# Side-chain changes at the interface of a nanobody and a SnoaL-like protein

Target, a SnoaL-like domain-containing protein from Micromonosporaceae: MSGTAEVVAFYAQSWINCDPGAVRRVIAGDAEIEWNLDQAVDDEELVQTLQRIAAFADSVTIVSTTCAGDRASLVYDCEAPFGTARMAEFVTVADGAVSEIRQVYDVVALRRYFPGLLDED

Starting nanobody (VHH): EVQLVESGGGVVQPGGSLRLSCAASGFTFSDHIMYWYRQAAGIERELIASILLSGPAYYVDSVKGRFTISRDNSENTMYLQMNSLRAEDTGLYYCASQNLFLTIIRRGLFGYWGQGTLVTVSS

A model of the two together, with the target as the first chain:
Amino acid sequence: MSGTAEVVAFYAQSWINCDPGAVRRVIAGDAEIEWNLDQAVDDEELVQTLQRIAAFADSVTIVSTTCAGDRASLVYDCEAPFGTARMAEFVTVADGAVSEIRQVYDVVALRRYFPGLLDED
Amino acid sequence: EVQLVESGGGVVQPGGSLRLSCAASGFTFSDHIMYWYRQAAGIERELIASILLSGPAYYVDSVKGRFTISRDNSENTMYLQMNSLRAEDTGLYYCASQNLFLTIIRRGLFGYWGQGTLVTVSS
């Protein structure tokens, strides 16, 4: 397993397991994070949002992980009680830390199946 | 039977050092992320350090530069070297593990935990 793949798997498992401390430690302090529609967020906002998804979901499946050099992509199926929402993340790793995250998610599915997640800020 | 057994805790004066060990059995140690958590009285358990399969390590700010996590995959053992100990480092220290290769993760289905080893830093 490459160093990039290992870091990315740790990142994904950390937020899915509801371990925000681990997530904060693997994300670089100056990481560039872009939420779905060009909304830049800081690492704390990302951690809180991921924690809300992980805490509400019954399970999360890592559908695929693809690595090329210092970049990776992940696809998740987040299973909630009444349905599943798919999310993708595009991640760059530098110096053993996640330095860039771009997220794409199904807004309709998240609003429908994850109450309150997208209703605030 | 899976076991994580911590050892090396004790009483030490401020500024002193301790080395904790976590001996693992019953699972493929080299496939697991290893963690150290601590719990002070009346406070929730907090993650303080983690180490990936090949050695990259992560620390909370309060221990960075003072504590060093390491692992020996051939001995199925993880270590925590604690230097420059402070009174606020007092607590129960737990090791924990999680399989890095899981692709389906359910809330509440977590890896393995040890029973803890007590570290007391007092004058």

In the starting complex, the binder's CDR1 and CDR2 gathered around Phe10 on a target helix. CDR3 ran from that helix to a target strand, pairing with the backbone of Val60 and Ile62. Residues are numbered sequentially along each chain, not by an antibody scheme.

Nothing here was measured; all structures and effects on binding were computed. Each mutant was compared with the parent sequence, meaning the best design at that point.

## CDR2 beside target Arg25

Applied to this binder, p.Tyr59Val was predicted to be detrimental to binding. Binder Tyr59 had only grazed target Arg25, yet with valine the nanobody could not be placed reliably. So faint a contact did not explain the loss, although the ring may have supported the binder's own fold.

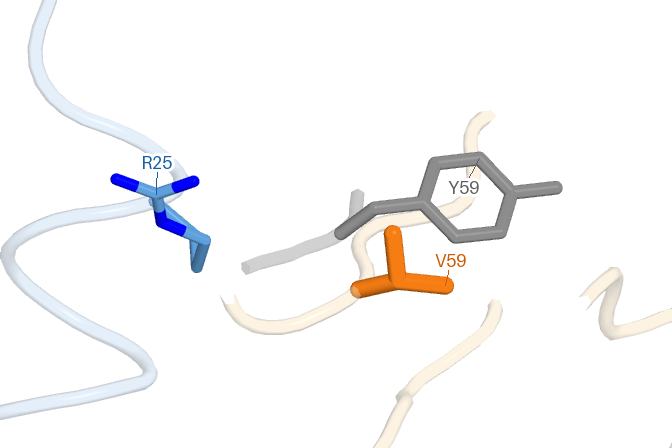
The p.Tyr59Val change near target Arg25, with the old side chain in gray, the new one in orange and the target in blue. Only one of the repeated predictions is pictured each time, with dashes for its possible hydrogen bonds; a bond that most other predictions lack is treated as absent in the text.

The p.Tyr58Leu mutant's predicted affinity for the target decreased. Binder Tyr58 had lain against target Phe10, Arg25 and Val26 and hydrogen-bonded to the backbone of Gly96. The mutant gave no dependable binding geometry, plausibly because leucine has neither the broad ring nor the hydroxyl used in those contacts.

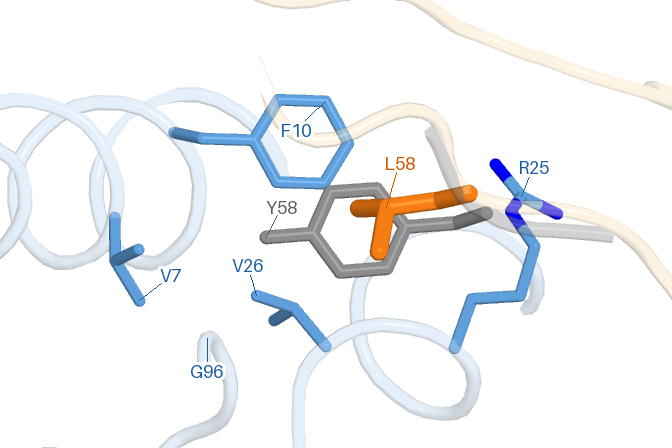
The p.Tyr58Leu change with target Val7, Phe10, Arg25, Val26 and Gly96.

## CDR3 along the target strand

For p.Arg107Phe, the computed effect was a decrease in binding. Binder Arg107 had rested on target Ala55 and hydrogen-bonded to its backbone. Phenylalanine cannot donate that side-chain bond, which may have mattered, but the mutant complex was too uncertain for new contacts to be assigned.

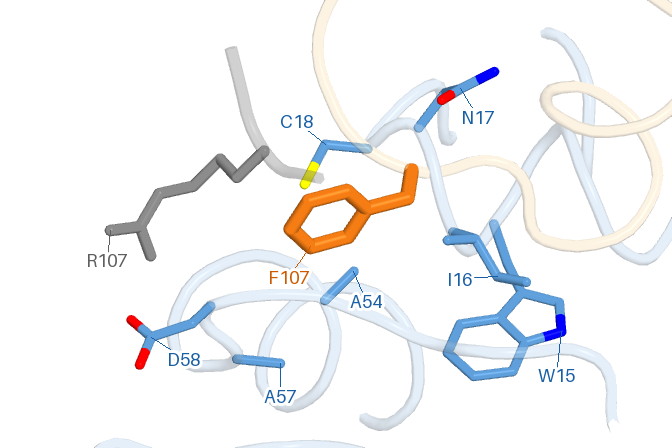
The p.Arg107Phe mutant laid onto the parent's pose, with target residues including Ile16, Ala54, Ala57 and Asp58.

Introducing p.Ile104Thr was predicted to be highly beneficial for binding. Binder Ile104 had simply packed against target Thr61, whereas threonine hydrogen-bonded to it. Binder Arg107 also gained a hydrogen bond to the backbone of target Ala57, along with packing and a backbone-to-backbone bond at Asp58. A more polar residue probably suited this face of the strand and helped the loop settle, so the gain need not have come from the Thr61 bond itself. This mutant became the parent sequence.

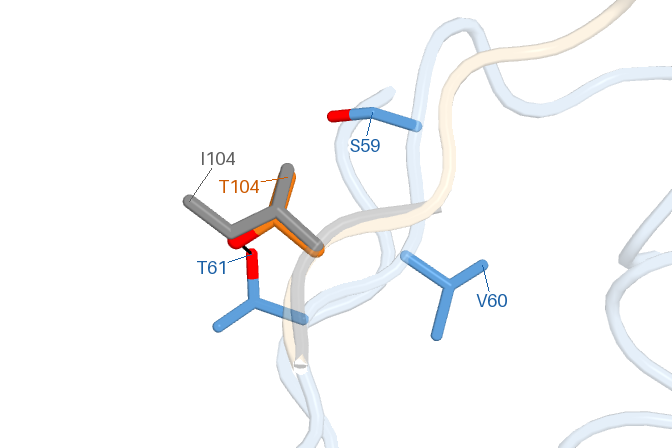
The p.Ile104Thr change beside target Ser59, Val60 and Thr61.

## CDR1 and CDR3 at the Phe10 helix

Modelled affinity fell in the p.Tyr35His mutant. In CDR1, histidine contacted target Phe10 as tyrosine had. Binder Gln98 shifted its hydrogen bond from target Asn17 to Gln13 and packed there, while binder Arg107 lost its packing against target Asp58. These rearrangements did not single out a cause.

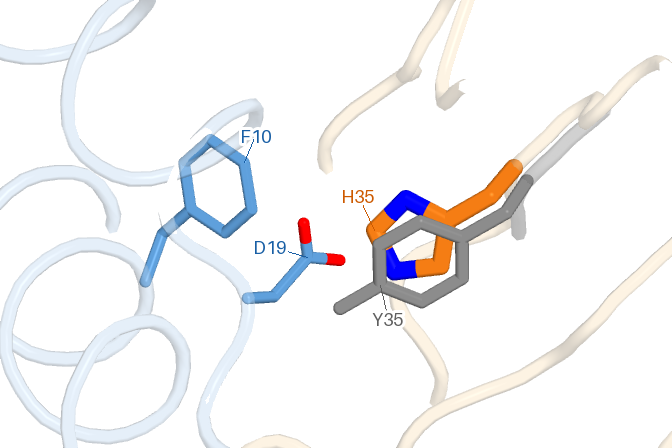
The p.Tyr35His change with target Phe10 and Asp19.

For p.Tyr35Thr, essentially no difference in binding was computed. The shorter threonine made no persistent target contact, while binder Leu100 gained one with target Phe10, perhaps compensating. A ring at position 35 thus appeared dispensable, but with no gain the parent sequence kept tyrosine.

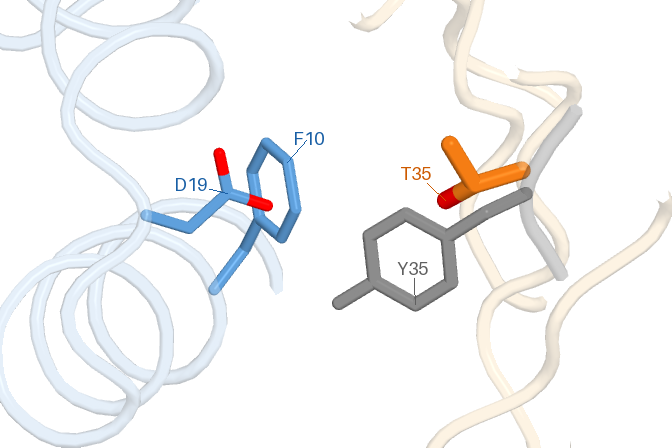
The p.Tyr35Thr change with target Phe10 and Asp19.

In CDR3, p.Leu100Ile was predicted to benefit binding. Binder Leu100 had packed against target Met1 and Ala9, with its backbone hydrogen-bonded to Gln13. Isoleucine kept these contacts and also reached target Glu6, suggesting that a side chain branching closer to the backbone fitted the helix surface better. The change was carried forward.

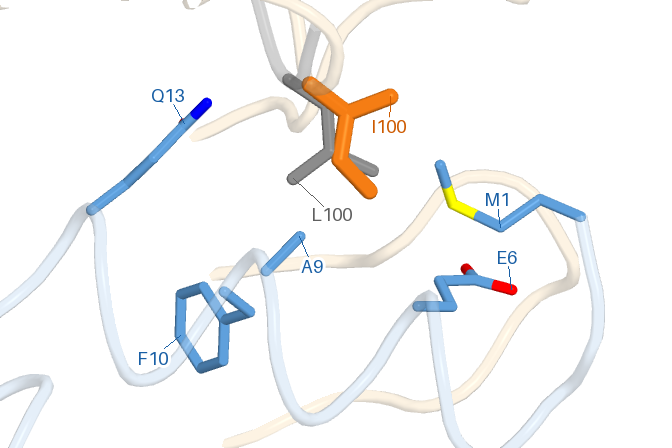
The p.Leu100Ile change with target Met1, Glu6, Ala9, Phe10 and Gln13.

## Around target Asp58 and Gly96

The p.Arg107Ser mutant's expected affinity decreased. In the parent sequence, binder Arg107 hydrogen-bonded to the backbones of target Ala55 and Ala57, packed against Ala55 and Asp58, and formed a salt bridge with Asp58. Serine retained only the backbone-to-backbone bond with Asp58, and binder Lys64 came close to the like-charged target Arg25. Together with the phenylalanine result, this suggested that the site rewarded arginine's combination of reach, charge and hydrogen-bond donors.

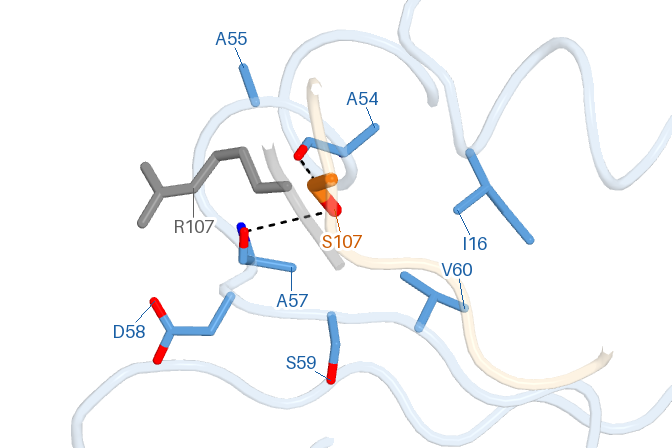
The p.Arg107Ser change with target residues including Ala55, Ala57 and Asp58.

The computed effect of p.Pro56Arg was an increase in binding. In CDR2, proline had only brushed target Glu6, whereas arginine lay against Gly96 in a target loop. No salt bridge appeared at this position, so greater reach or release of proline's backbone constraint seemed likelier explanations than charge pairing. Arg56 joined Ile100 and Thr104 in the parent sequence.

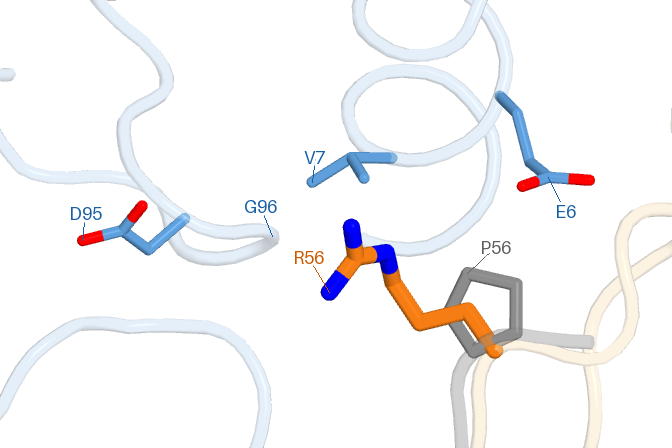
The p.Pro56Arg change with target Glu6, Val7, Asp95 and Gly96.

Applied to this updated parent sequence, p.Tyr58Leu was predicted to be severely detrimental to binding. Binder Tyr58 had still spanned target Phe10, Arg25 and Val26 and bonded to the Gly96 backbone, and leucine again left the binder's placement uncertain. Gains elsewhere had apparently not made the tyrosine redundant.

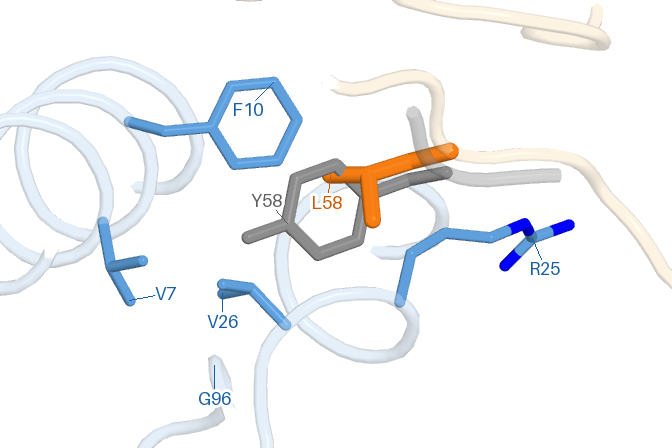
The p.Tyr58Leu change among target Val7, Phe10, Arg25, Val26 and Gly96.

## The helix face and the strand edge

Predicted affinity declined in the p.Ile100Tyr mutant. Tyrosine preserved the contacts with target Met1, Glu6 and Ala9 and the backbone bond to Gln13. However, packing was lost between binder Leu52 and target Val7, and between binder Gln98 and target Gln13. The bulkier ring may have been accommodated at its neighbours' expense.

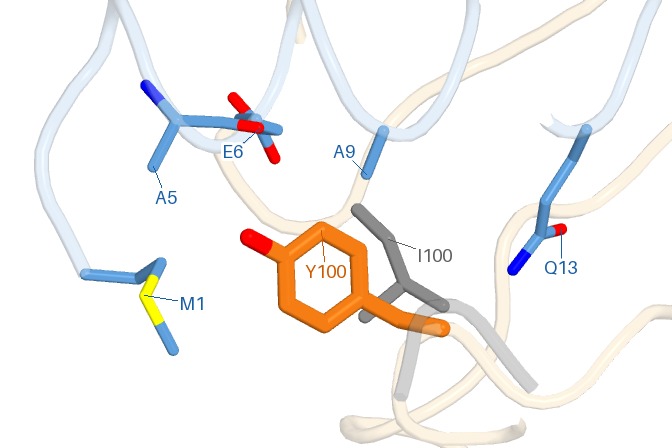
The p.Ile100Tyr change with target Met1, Ala5, Glu6, Ala9 and Gln13.

For p.Tyr35Asn, computed binding stayed about level. Asparagine only skimmed target Phe10, where tyrosine had packed. Binder Gln98 lost its packing with target Gln13 and its hydrogen bond to Asn17, while binder Phe110 gained a contact with Gln13 that may have offset this. The change was not retained.

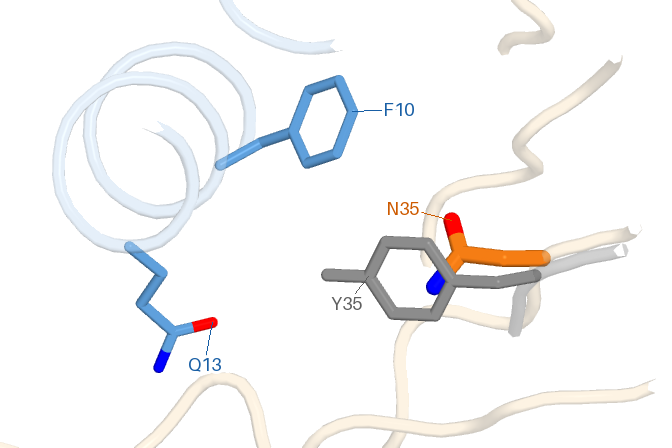
The p.Tyr35Asn change with target Phe10 and Gln13.

At the strand, p.Thr104Tyr was predicted to be neutral for binding. The hydrogen bond to target Thr61 gave way to packing against Ser59. Binder Thr103 gained packing with target Ile62, and binder Gln98 again lost its Gln13 and Asn17 contacts. The Thr61 bond therefore seemed replaceable, at least by the contacts of another hydroxyl-bearing residue. The parent sequence kept Thr104.

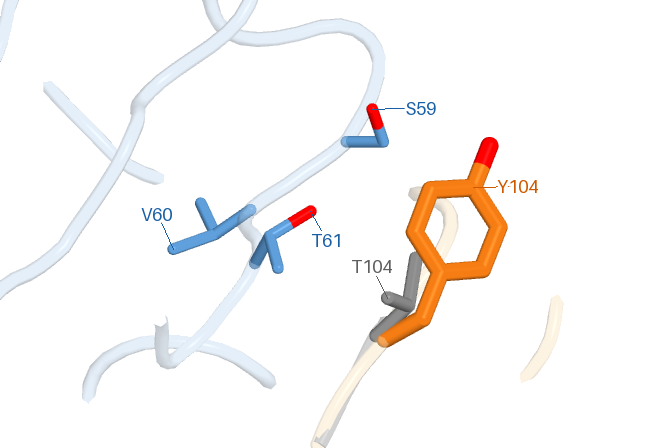
The p.Thr104Tyr change beside target Ser59, Val60 and Thr61.

The p.Leu53Tyr mutant's modelled affinity dropped sharply. This CDR2 position hydrogen-bonded to target Glu6 through its backbone both before and after. Binder Ile100 lost contact with Glu6, while binder Arg56 gained a hydrogen bond to the backbone of target Asp95. These modest differences did not account for so large a decrease.

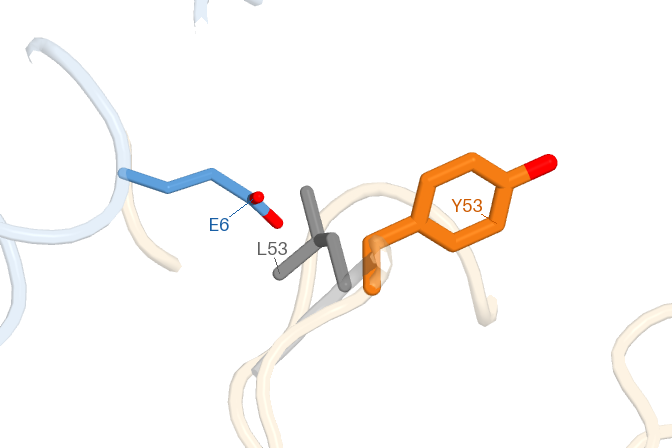
The p.Leu53Tyr change near target Glu6.

No appreciable shift in binding was computed for p.Tyr35Trp. Tryptophan sat against target Phe10 as tyrosine had, and binder framework residue Leu47 gained a contact with target Gly21. The site seemed to have room for a larger ring without rewarding it, and Tyr35 stayed.

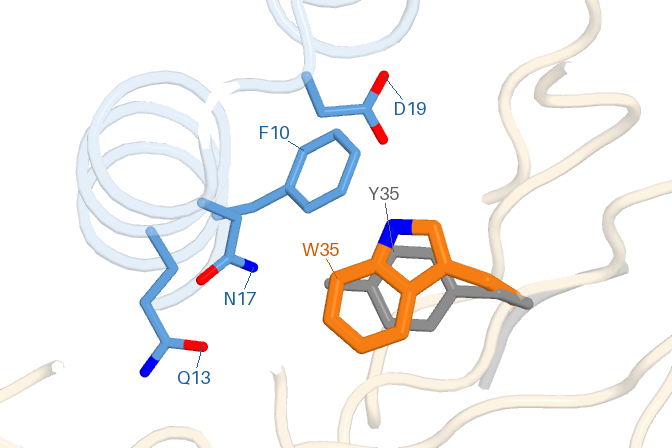
The p.Tyr35Trp change with target Phe10, Gln13, Asn17 and Asp19.

Applied to CDR3, p.Arg106Lys was predicted to be neutral for binding. Both side chains lay against target Ser59, consistent with one long, positively charged residue standing in for another. The parent sequence was unchanged.

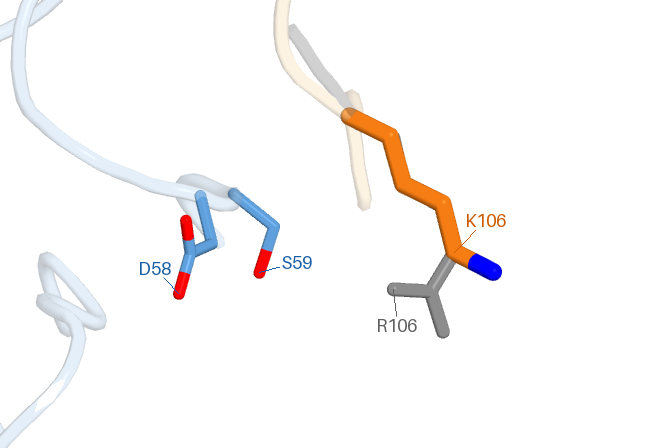
The p.Arg106Lys change beside target Asp58 and Ser59.

## The whole interface

The best design carried p.Pro56Arg/p.Leu100Ile/p.Ile104Thr. It was predicted to bind far better than the starting nanobody, and its interface was modelled with confidence.

Its sequence was: EVQLVESGGGVVQPGGSLRLSCAASGFTFSDHIMYWYRQAAGIERELIASILLSGRAYYVDSVKGRFTISRDNSENTMYLQMNSLRAEDTGLYYCASQNIFLTTIRRGLFGYWGQGTLVTVSS

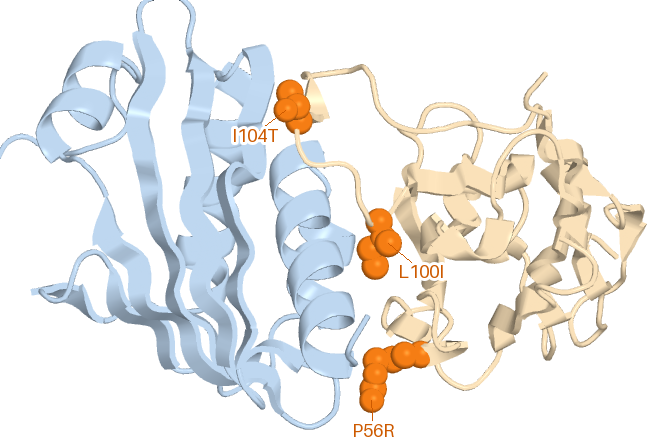
The whole final complex, with the target in pale blue, the binder in pale orange and the side chains of p.Pro56Arg/p.Leu100Ile/p.Ile104Thr as orange spheres.

The predictions favored a binder that covered the target's Phe10 helix while pairing CDR3 with the strand at Val60 and Ile62. On the helix side, they favored tyrosine at binder position 58, offering a ring to target Phe10, Arg25 and Val26 and a hydroxyl to Gly96. They also preferred compact, aliphatic isoleucine at binder position 100 and long, flexible arginine over proline at 56. Along the strand, they favored arginine at binder position 107, engaging target Asp58 and the nearby backbone, and threonine over isoleucine at 104, where tyrosine served about as well as threonine.

Binder position 106 accepted lysine, and position 35 accepted threonine, asparagine or tryptophan, though not histidine. The predictions argued against aliphatic replacements for binder Tyr58 or Tyr59, against phenylalanine or serine at 107, and against a bulky tyrosine at 100 or, especially, at 53.